The patch covered by this antibody Fv lay mostly on two helical stretches of the target, where arginines stood among leucines and valines, with an acidic loop nearby. The target was a putative zinc finger/thioredoxin domain-containing protein from the FCB group of bacteria, possibly just one domain of it. Every structure and binding effect described here was computed, and none was measured.

Target sequence: MIVACPKCGKRYQVPDEKIGDAPRRLRCRNCSEIFTVAPSSTPPPQKPSSEPVEESSTARARRLARVLASDMVVYNKETVDKARREGNLAEVMCAEIDRSWQLWKSRFPEEAVNRSDLFRDALREILAAGSDDFDGWEP

Starting binder: VH: QVQLQQPGTDLVKPGASVKLSCKASGYDITFSSIHWVKQRPGQGLEWIGNIDVYYGKINQNEKFKNKATLTVDKSSSTAYMHLSSLTSEDSAVYYCAIKEPLEAYWGQGTTLTVSS VL: DIVMTQSQKFMSTSVGDRVSVTCKASQNVGDKVAWYQQKPGQSPKALIYSADYRASGVPDRFTGSGSGTDFTLTISDVQSEDLTEYFCEQDFLGYSTFGGGTKLEIK

Here is the predicted structure of the unmutated complex.
């Protein structure tokens, strides 16, 4: 089987019988990295690629929601800090949340219908810093 | 396909004014900011400013405060930059760009030449 | 203004190498840094957003890292098409500035 060092990418031809039916540790002769090689029936370890890696629509939607929530905190830090202490985040940040929701919905209309939890989770984790201010939030 | 259409070239005399256009198609710009960037030949990128399409708010590099005026026409999805009192220092490629947190779309740029 | 400094204007490299382009901000900009590639006669192309998020369609040999004031674009397994110019940009608090650029050249 052909294996590649995960650190340097050097390729080796290794007989299948040397690997057997269980993962084995090998040492790269080029960079001395120790790495695990699985049997041929096991998916190969992910390695560096020069080809684009495409995220799913849902993964992109989650990432955008998290960036939007982070931006609300960064650009409104004093307001957000006060609202966190007073427990009125949803009221105080309503306009920013609505604008961010409208942008998110315009980019991910299917997720806005079926996975609005992704946006609410970003509000909870990032804007509310893990508190429950948004646990019942609906757009 | 998202496209930002800019005229390819413009030739103007010193002291004149010009209005550069940037038309968006295949994209809803309502909640986006339109950015303008200057690049003189063989040089780096210089941010001029942006206009928030939704609120109309403008942020602008102080260097361009009295040089550039930014506007947007929501109904035609077209952003404009008016450059006044042109000098040879204004000869450059001018890009428009839509910037969102995880996306950026750039026009092909307008090459402005200010020459007598 | 927040100044973005790319201390190396030119860097020599070879196809297959690993190269790192650096950018330093004059103040803390959090993770609000993007990286652009620009080929001659073309508009900039976004590679990295938010310091380390690879843009859609960008090969995984491009990696962004850093936060605060020190940022790095790393290109592993350099390809011939990568021998061009790279700019960093900060957009902290809605005001943007660009680095001066770093041009990768064949060794």
């Amino acid at each position: 089987m052909i294996v590649a060092c995960p650190k340097c990418g050097k390729r080796y031809q290794v007989p299948d019988e040397k690997i057997g039916d269980a993962p084995r540790r090998l040492r790269c002769r080029n960079c001395s990295e120790i790495f695990t090689v699985a049997p041929s029936s096991t998916p190969p370890p992910q390695k560096p690629s020069s080809e684009p890696v495409e995220e799913s629509s849902t993964a992109r939607a989650r990432r955008l929601a998290r960036v939007l929530a982070s931006d609300m905190v960064v650009y409104n830090k004093e307001t957000v800090d006060k609202a966190r202490r007073e427990g009125n985040l949803a009221e105080v940040m309503c306009a920013e949340i609505d604008r961010s929701w409208q942008l998110w919905k315009s980019r991910f209309p299917e997720e806005a219908v079926n996975r609005s939890d992704l946006f609410r989770d970003a509000l909870r984790e990032i804007l509310a810093a893990g508190s429950d201010d948004f646990d019942g939030w609906e757009p | 396909q998202v496209q930002l259409q800019q005229p390819g070239t413009d030739l103007v005399k010193p002291g004149a004014s010009v209005k550069l256009s940037c038309k968006a198609s295949g994209y809803d710009i309502t909640f986006s900011s339109i950015h303008w960037v200057k690049q003189r030949p063989g040089q780096g990128l210089e941010w001029i400013g942006n206009i928030d399409v939704y609120y109309g708010k403008i942020n602008q590099n102080e260097k361009f405060k009295n040089k550039a005026t930014l506007t947007v026409d929501k109904s035609s999805s077209t952003a404009y930059m008016h450059l006044s009192s042109l000098t040879s220092e204004d000869s450059a490629v001018y890009y428009c760009a839509i910037k969102e947190p995880l996306e950026a779309y750039w026009g092909q740029g307008t090459t402005l030449t200010v020459s007598s | 203004d927040i100044v973005m400094t790319q201390s190396q204007k030119f860097m020599s490299t070879s196809v297959g190498d690993r190269v790192s382009v650096t950018c330093k901000a004059s103040q803390n900009v959090g993770d609000k840094v993007a990286w652009y590639q620009q080929k001659p006669g073309q508009s900039p192309k976004a590679l990295i957003y938010s310091a380390d998020y690879r843009a859609s369609g960008v090969p995984d040999r491009f990696t962004g890292s850093g936060s605060g004031t020190d940022f790095t674009l790393t290109i592993s397994d350099v390809q011939s098409e990568d021998l061009t110019e790279y700019f960093c940009e900060q957009d902290f608090l809605g005001y943007s500035t660009f680095g001066g650029g770093t041009k990768l050249e064949i060794k």

Binder residues carry H: or L: for the heavy or light chain, and target residues have no prefix. Numbering runs sequentially along each chain, without an antibody scheme. A script chose the swaps, making each mutant from the current lead, the best design up to that point.

The first mutant, H:D52->L, replaced a CDR-H2 aspartate that formed a salt bridge with R99. The predicted interaction lost strength against the starting design, and the mutant could not be placed reliably on the target. Leucine is close to aspartate in shape but uncharged, so the arginine probably missed its partner.

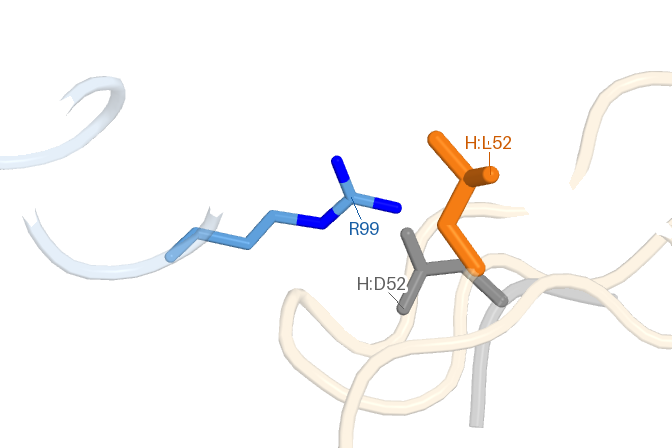
H:D52->L beside R99, with the old side chain in gray, the new one in orange and target residues in blue. Each close-up shows one of several predicted models, with close polar atoms joined by dashes; a bond that most other predictions lack is treated as absent in the text.

H:L102->Y changed a CDR-H3 leucine that rested against R63, L64 and V67. The modelling suggested a less potent binder, with no dependable bound structure. A rigid ring tipped with a hydroxyl may have been too bulky for this greasy stretch of helix.

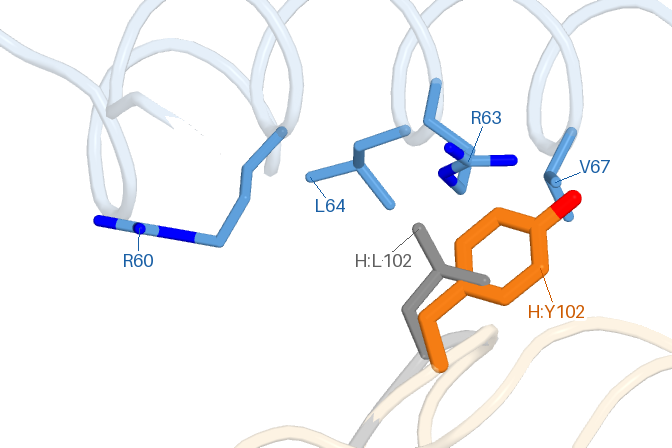
H:L102->Y laid onto the earlier design's pose, with R60, R63, L64 and V67.

Next door, H:P101->A removed a proline that lay against L64 and V67. It yielded a looser predicted binder whose position was uncertain. Proline offers a compact nonpolar ring and restrains the backbone, and alanine plausibly fell short on both.

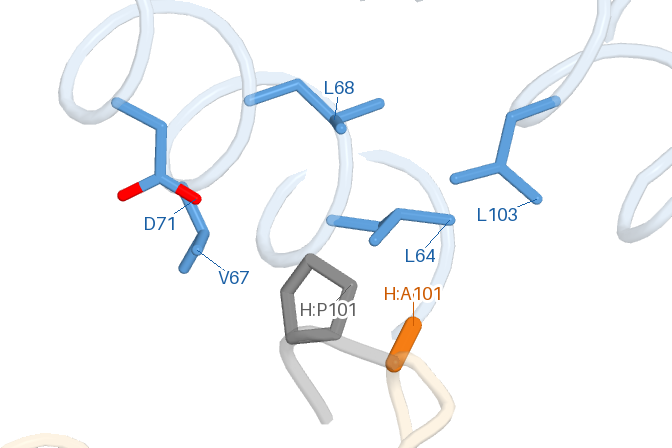
H:P101->A laid onto the earlier design's pose, near L64, V67, L68, D71 and L103.

H:L102->M returned to the leucine on R63, L64 and V67. This swap seemed not to matter for predicted binding, and the starting design stayed the lead. Methionine kept R63 and L64 but let go of V67, while H:Y27 picked up R107. A flexible nonpolar chain apparently fitted where tyrosine had not.

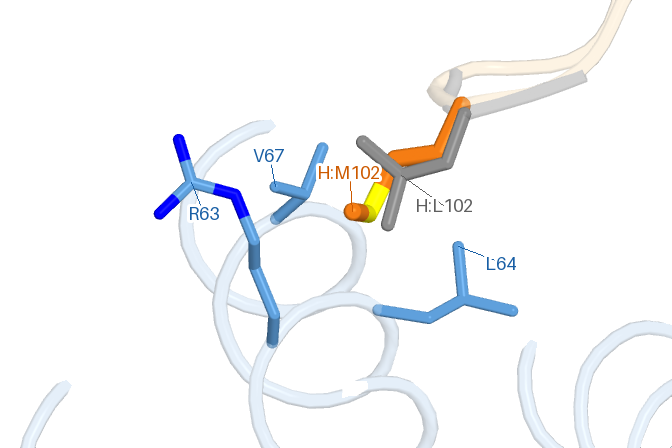
H:L102->M with R63, L64 and V67, the old binder laid onto the new pose.

H:D52->S/H:Y55->W/L:Y53->F/L:L93->R reached across both chains. H:D52 and H:Y55 had held R99, L:Y53 had hydrogen-bonded to E55 and leaned on R63, and L:L93 had touched Y75. Engagement with the target was predicted to fade sharply, and no trustworthy complex emerged. Losing the carboxylate and the tyrosine hydroxyl could both have hurt, but the blame could not be divided.

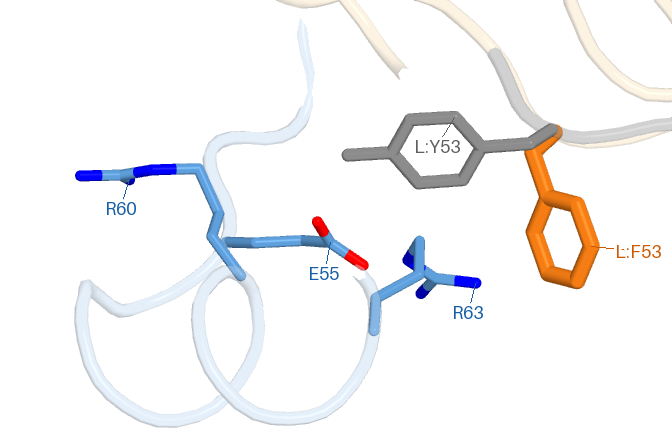
L:Y53->F laid onto the earlier design's pose, with E55, R60 and R63.

H:Y54->D altered a tyrosine that only grazed R99. Its computed binding underperformed the current lead, with no clear placement on the target. An acid near an arginine sounds attractive, and so faint an original contact does little to explain the loss.

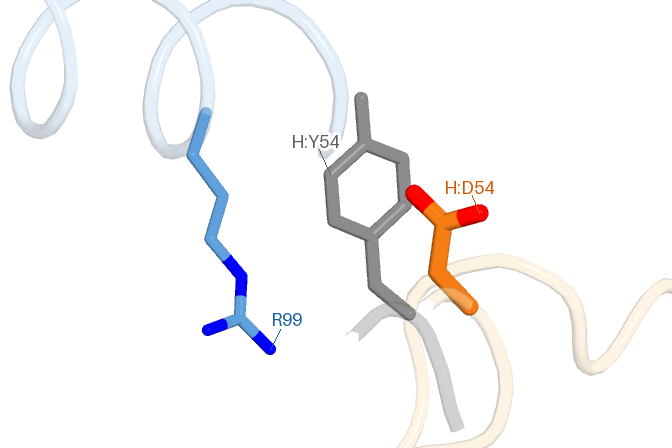
H:Y54->D laid onto the earlier design's pose, next to R99.

H:D52->P/H:P101->S/L:K32->R/L:G94->N changed the partner of R99, the proline on L64 and V67, a lysine paired with D71, and a glycine that brushed Y75. The predicted interaction lost a great deal of strength, leaving the binding geometry unresolved. H:D52 and H:P101 had each proved sensitive alone, which made them suspects without clearing the light-chain swaps.

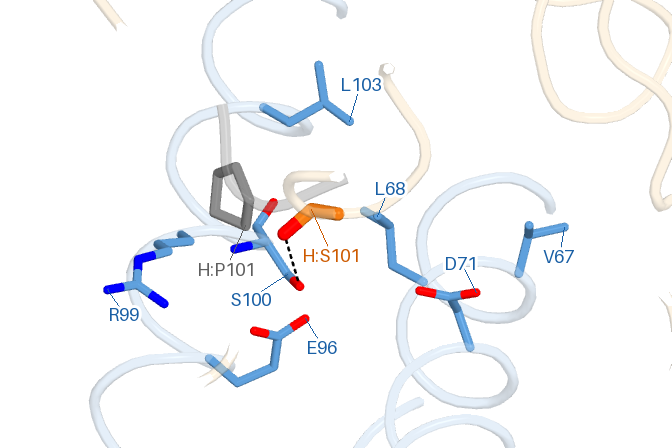
H:P101->S amid target residues including V67, L68, D71, R99 and L103.

L:L93->N put a polar side chain in place of the CDR-L3 leucine against Y75. The mutant was predicted to be about as potent as the current lead and was not kept. Asparagine merely skimmed V74 and Y75, L:K32 gained contact with V74, and H:E103 lost its salt bridge to R107. The leucine's contact was apparently dispensable.

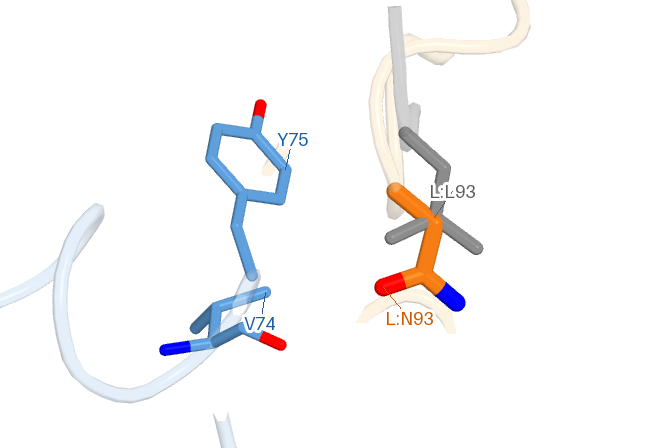
L:L93->N beside V74 and Y75.

L:L93->M offered a nonpolar replacement for the same leucine on Y75. It yielded a predicted binder equivalent to the current lead, which stayed in place. Methionine held Y75, joined by L:F92, and H:Y27 met R107 with both packing and a hydrogen bond, while the H:E103 bridge to R107 again disappeared. This position seemed tolerant of quite different chemistry.

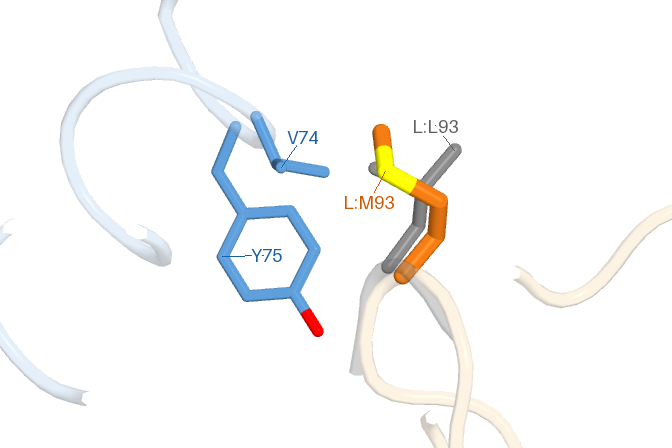
L:L93->M beside V74 and Y75.

H:Y105->V shrank a tyrosine at the end of CDR-H3 that had only fleeting contact with R107. The swap seemed to help predicted binding greatly, and this mutant became the current lead. Valine itself made no lasting target contact, but the binder shifted. H:E103 traded R107 for a salt bridge with R60, and H:P101 left L64 and V67 for F108. The benefit presumably came indirectly, through this new seating.

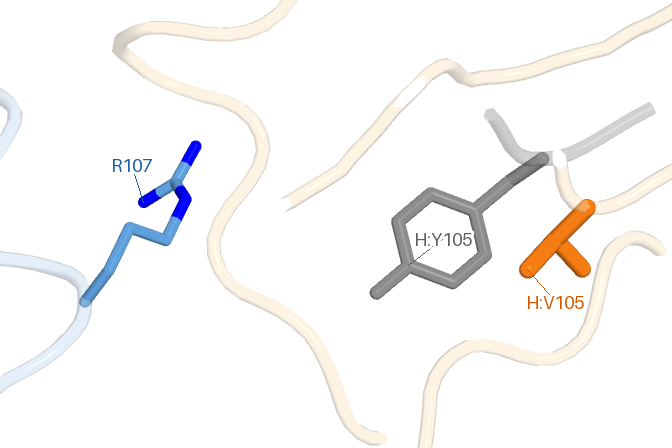
H:Y105->V near R107.

On that background, H:P101->T replaced the proline now resting on F108. Modelled engagement faded steeply. The binder moved again, and threonine ended up against R107. Even with a different partner, the position seemed to need proline's nonpolar ring or its hold on the loop.

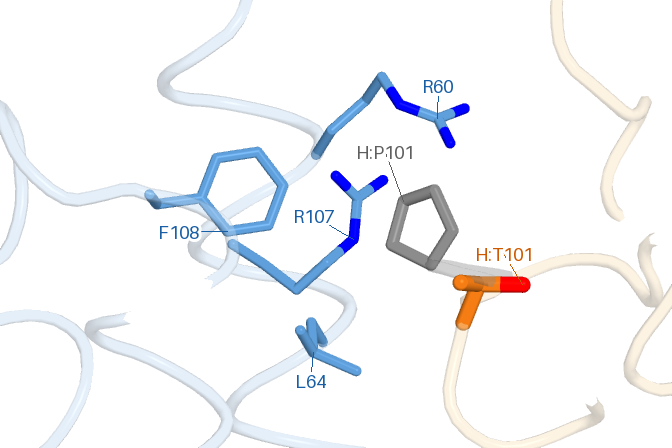
H:P101->T with R60, L64, R107 and F108.

H:P101->F put an aromatic ring in place of the same proline on F108. Predicted binding fell far short of the current lead, and no convincing arrangement was found. Being hydrophobic was evidently not enough, which pointed to proline's compact shape or backbone restraint.

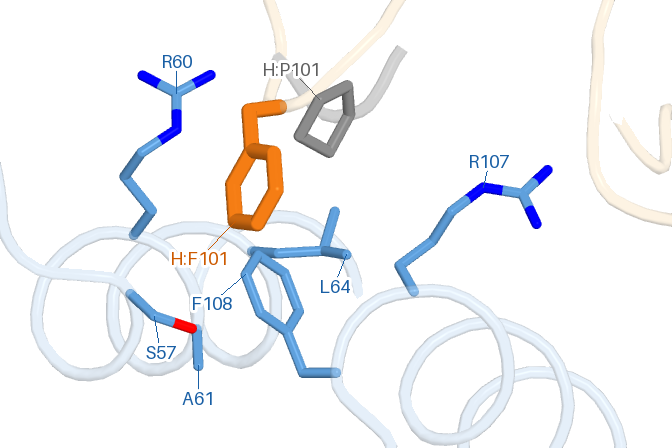
H:P101->F laid onto the earlier design's pose, among residues including R60, L64, R107 and F108.

H:F31->Y/H:E100->D/H:V105->Y/L:G30->L changed a phenylalanine lying on Q102 and L103, a glutamate bridged to R107, and a valine and a glycine that had no stable target contacts. The predicted interaction gained strength, and the mutant became the current lead.

H:Y31 kept Q102 and L103 and added a backbone hydrogen bond with R99. The shorter H:D100 preserved the R107 bridge while touching L103, L:L30 reached V74, and the restored H:Y105 lightly brushed R60 and R107. The binder shifted, bringing H:P101 onto L64, V67 and L68, while L:G94 lost a backbone hydrogen bond with Y75. Broader nonpolar contact may explain the gain, though no single swap could be credited. Valine at H:105 was clearly not essential in this combination.

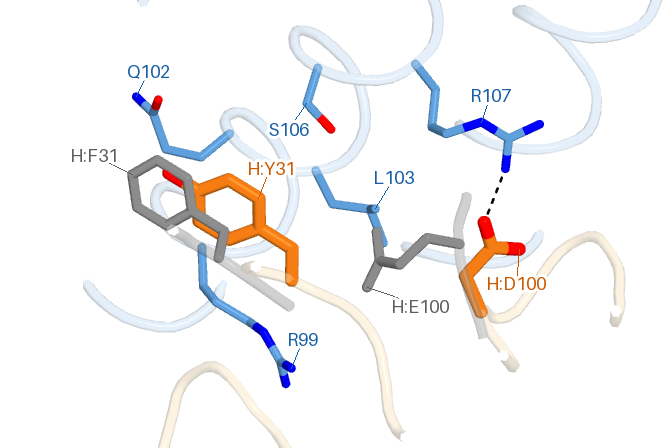
H:F31->Y and H:E100->D with R99, Q102, L103, S106 and R107.

In H:D28->N/H:Y54->E/H:P101->V/L:Y53->E, the outgoing H:D28 had grazed S106 and H:Y54 had lain against R99. H:P101 had nestled among L64, V67, L68 and L103, and L:Y53 had contacted E55 and R63. The mutant was predicted to be far less potent and lacked a credible bound structure. Removing the proline and putting another acid at H:54 echoed earlier losses, and L:E53 might have repelled E55, but these effects could not be separated.

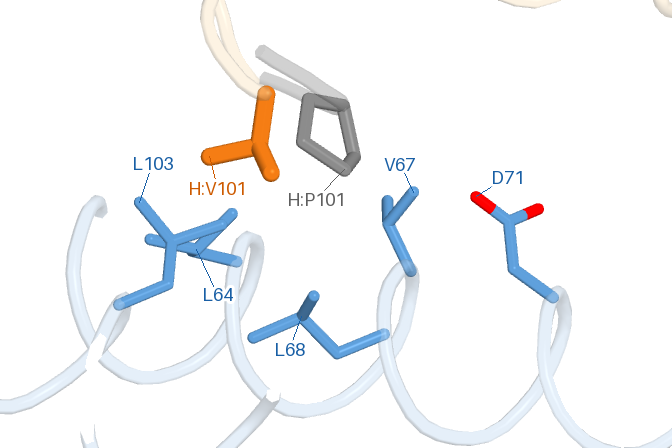
H:P101->V laid onto the earlier design's pose, near L64, V67, L68, D71 and L103.

H:G56->D added an acid at a CDR-H2 glycine with no persistent target contact. It yielded a predicted binder on a par with the current lead and was not adopted. The aspartate found no partner either, probably explaining its neutrality, although H:Y55 gained a hydrogen bond to E96 and H:P101 slipped off L103.

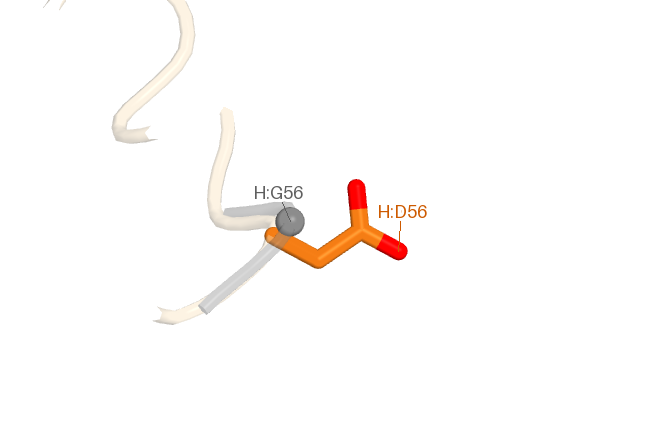
H:G56->D, with no target residue close enough to be drawn.

The best design overall therefore carried H:F31->Y/H:E100->D/L:G30->L, with H:105 back at its original tyrosine. It was predicted to bind far better than the start, with moderate confidence in the modelled interface.

Final binder: VH: QVQLQQPGTDLVKPGASVKLSCKASGYDITYSSIHWVKQRPGQGLEWIGNIDVYYGKINQNEKFKNKATLTVDKSSSTAYMHLSSLTSEDSAVYYCAIKDPLEAYWGQGTTLTVSS VL: DIVMTQSQKFMSTSVGDRVSVTCKASQNVLDKVAWYQQKPGQSPKALIYSADYRASGVPDRFTGSGSGTDFTLTISDVQSEDLTEYFCEQDFLGYSTFGGGTKLEIK

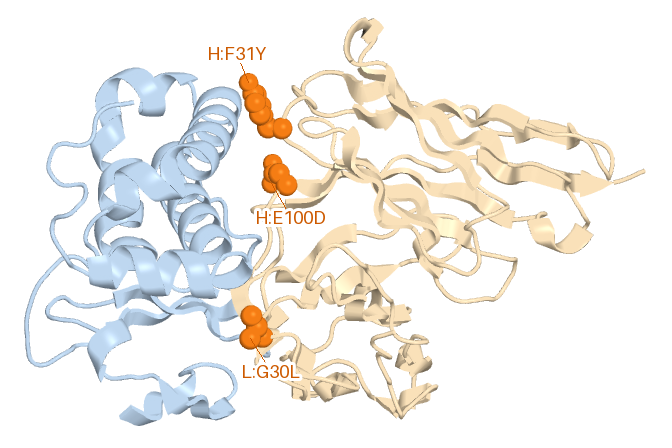
The whole final complex, with the target in pale blue, the binder in pale orange and side chains that differ from the start as orange spheres.

For this target, the predictions favored a compact nonpolar CDR-H3 tip surrounded by charge pairs. That meant proline at H:101 against L64, V67, L68 and L103, and leucine beside it at H:102, where methionine was also tolerated. Acids met the arginines, with H:D52 at R99, H:D100 at R107 and H:E103 at R60 and R107, while L:K32 paired with D71. Tyrosines lined the rim, with H:Y31 on Q102 and L103, H:Y54 and H:Y55 on R99, and L:Y53 at E55 and R63. L:L30 covered V74, though its benefit, like that of H:Y31 and H:D100, was seen only in combination.

The predictions left room for variation at L:93 and H:56. They argued against replacing H:P101, removing the charge at H:52, putting tyrosine at H:102, or trading H:Y54 for an acid simply because an arginine was near.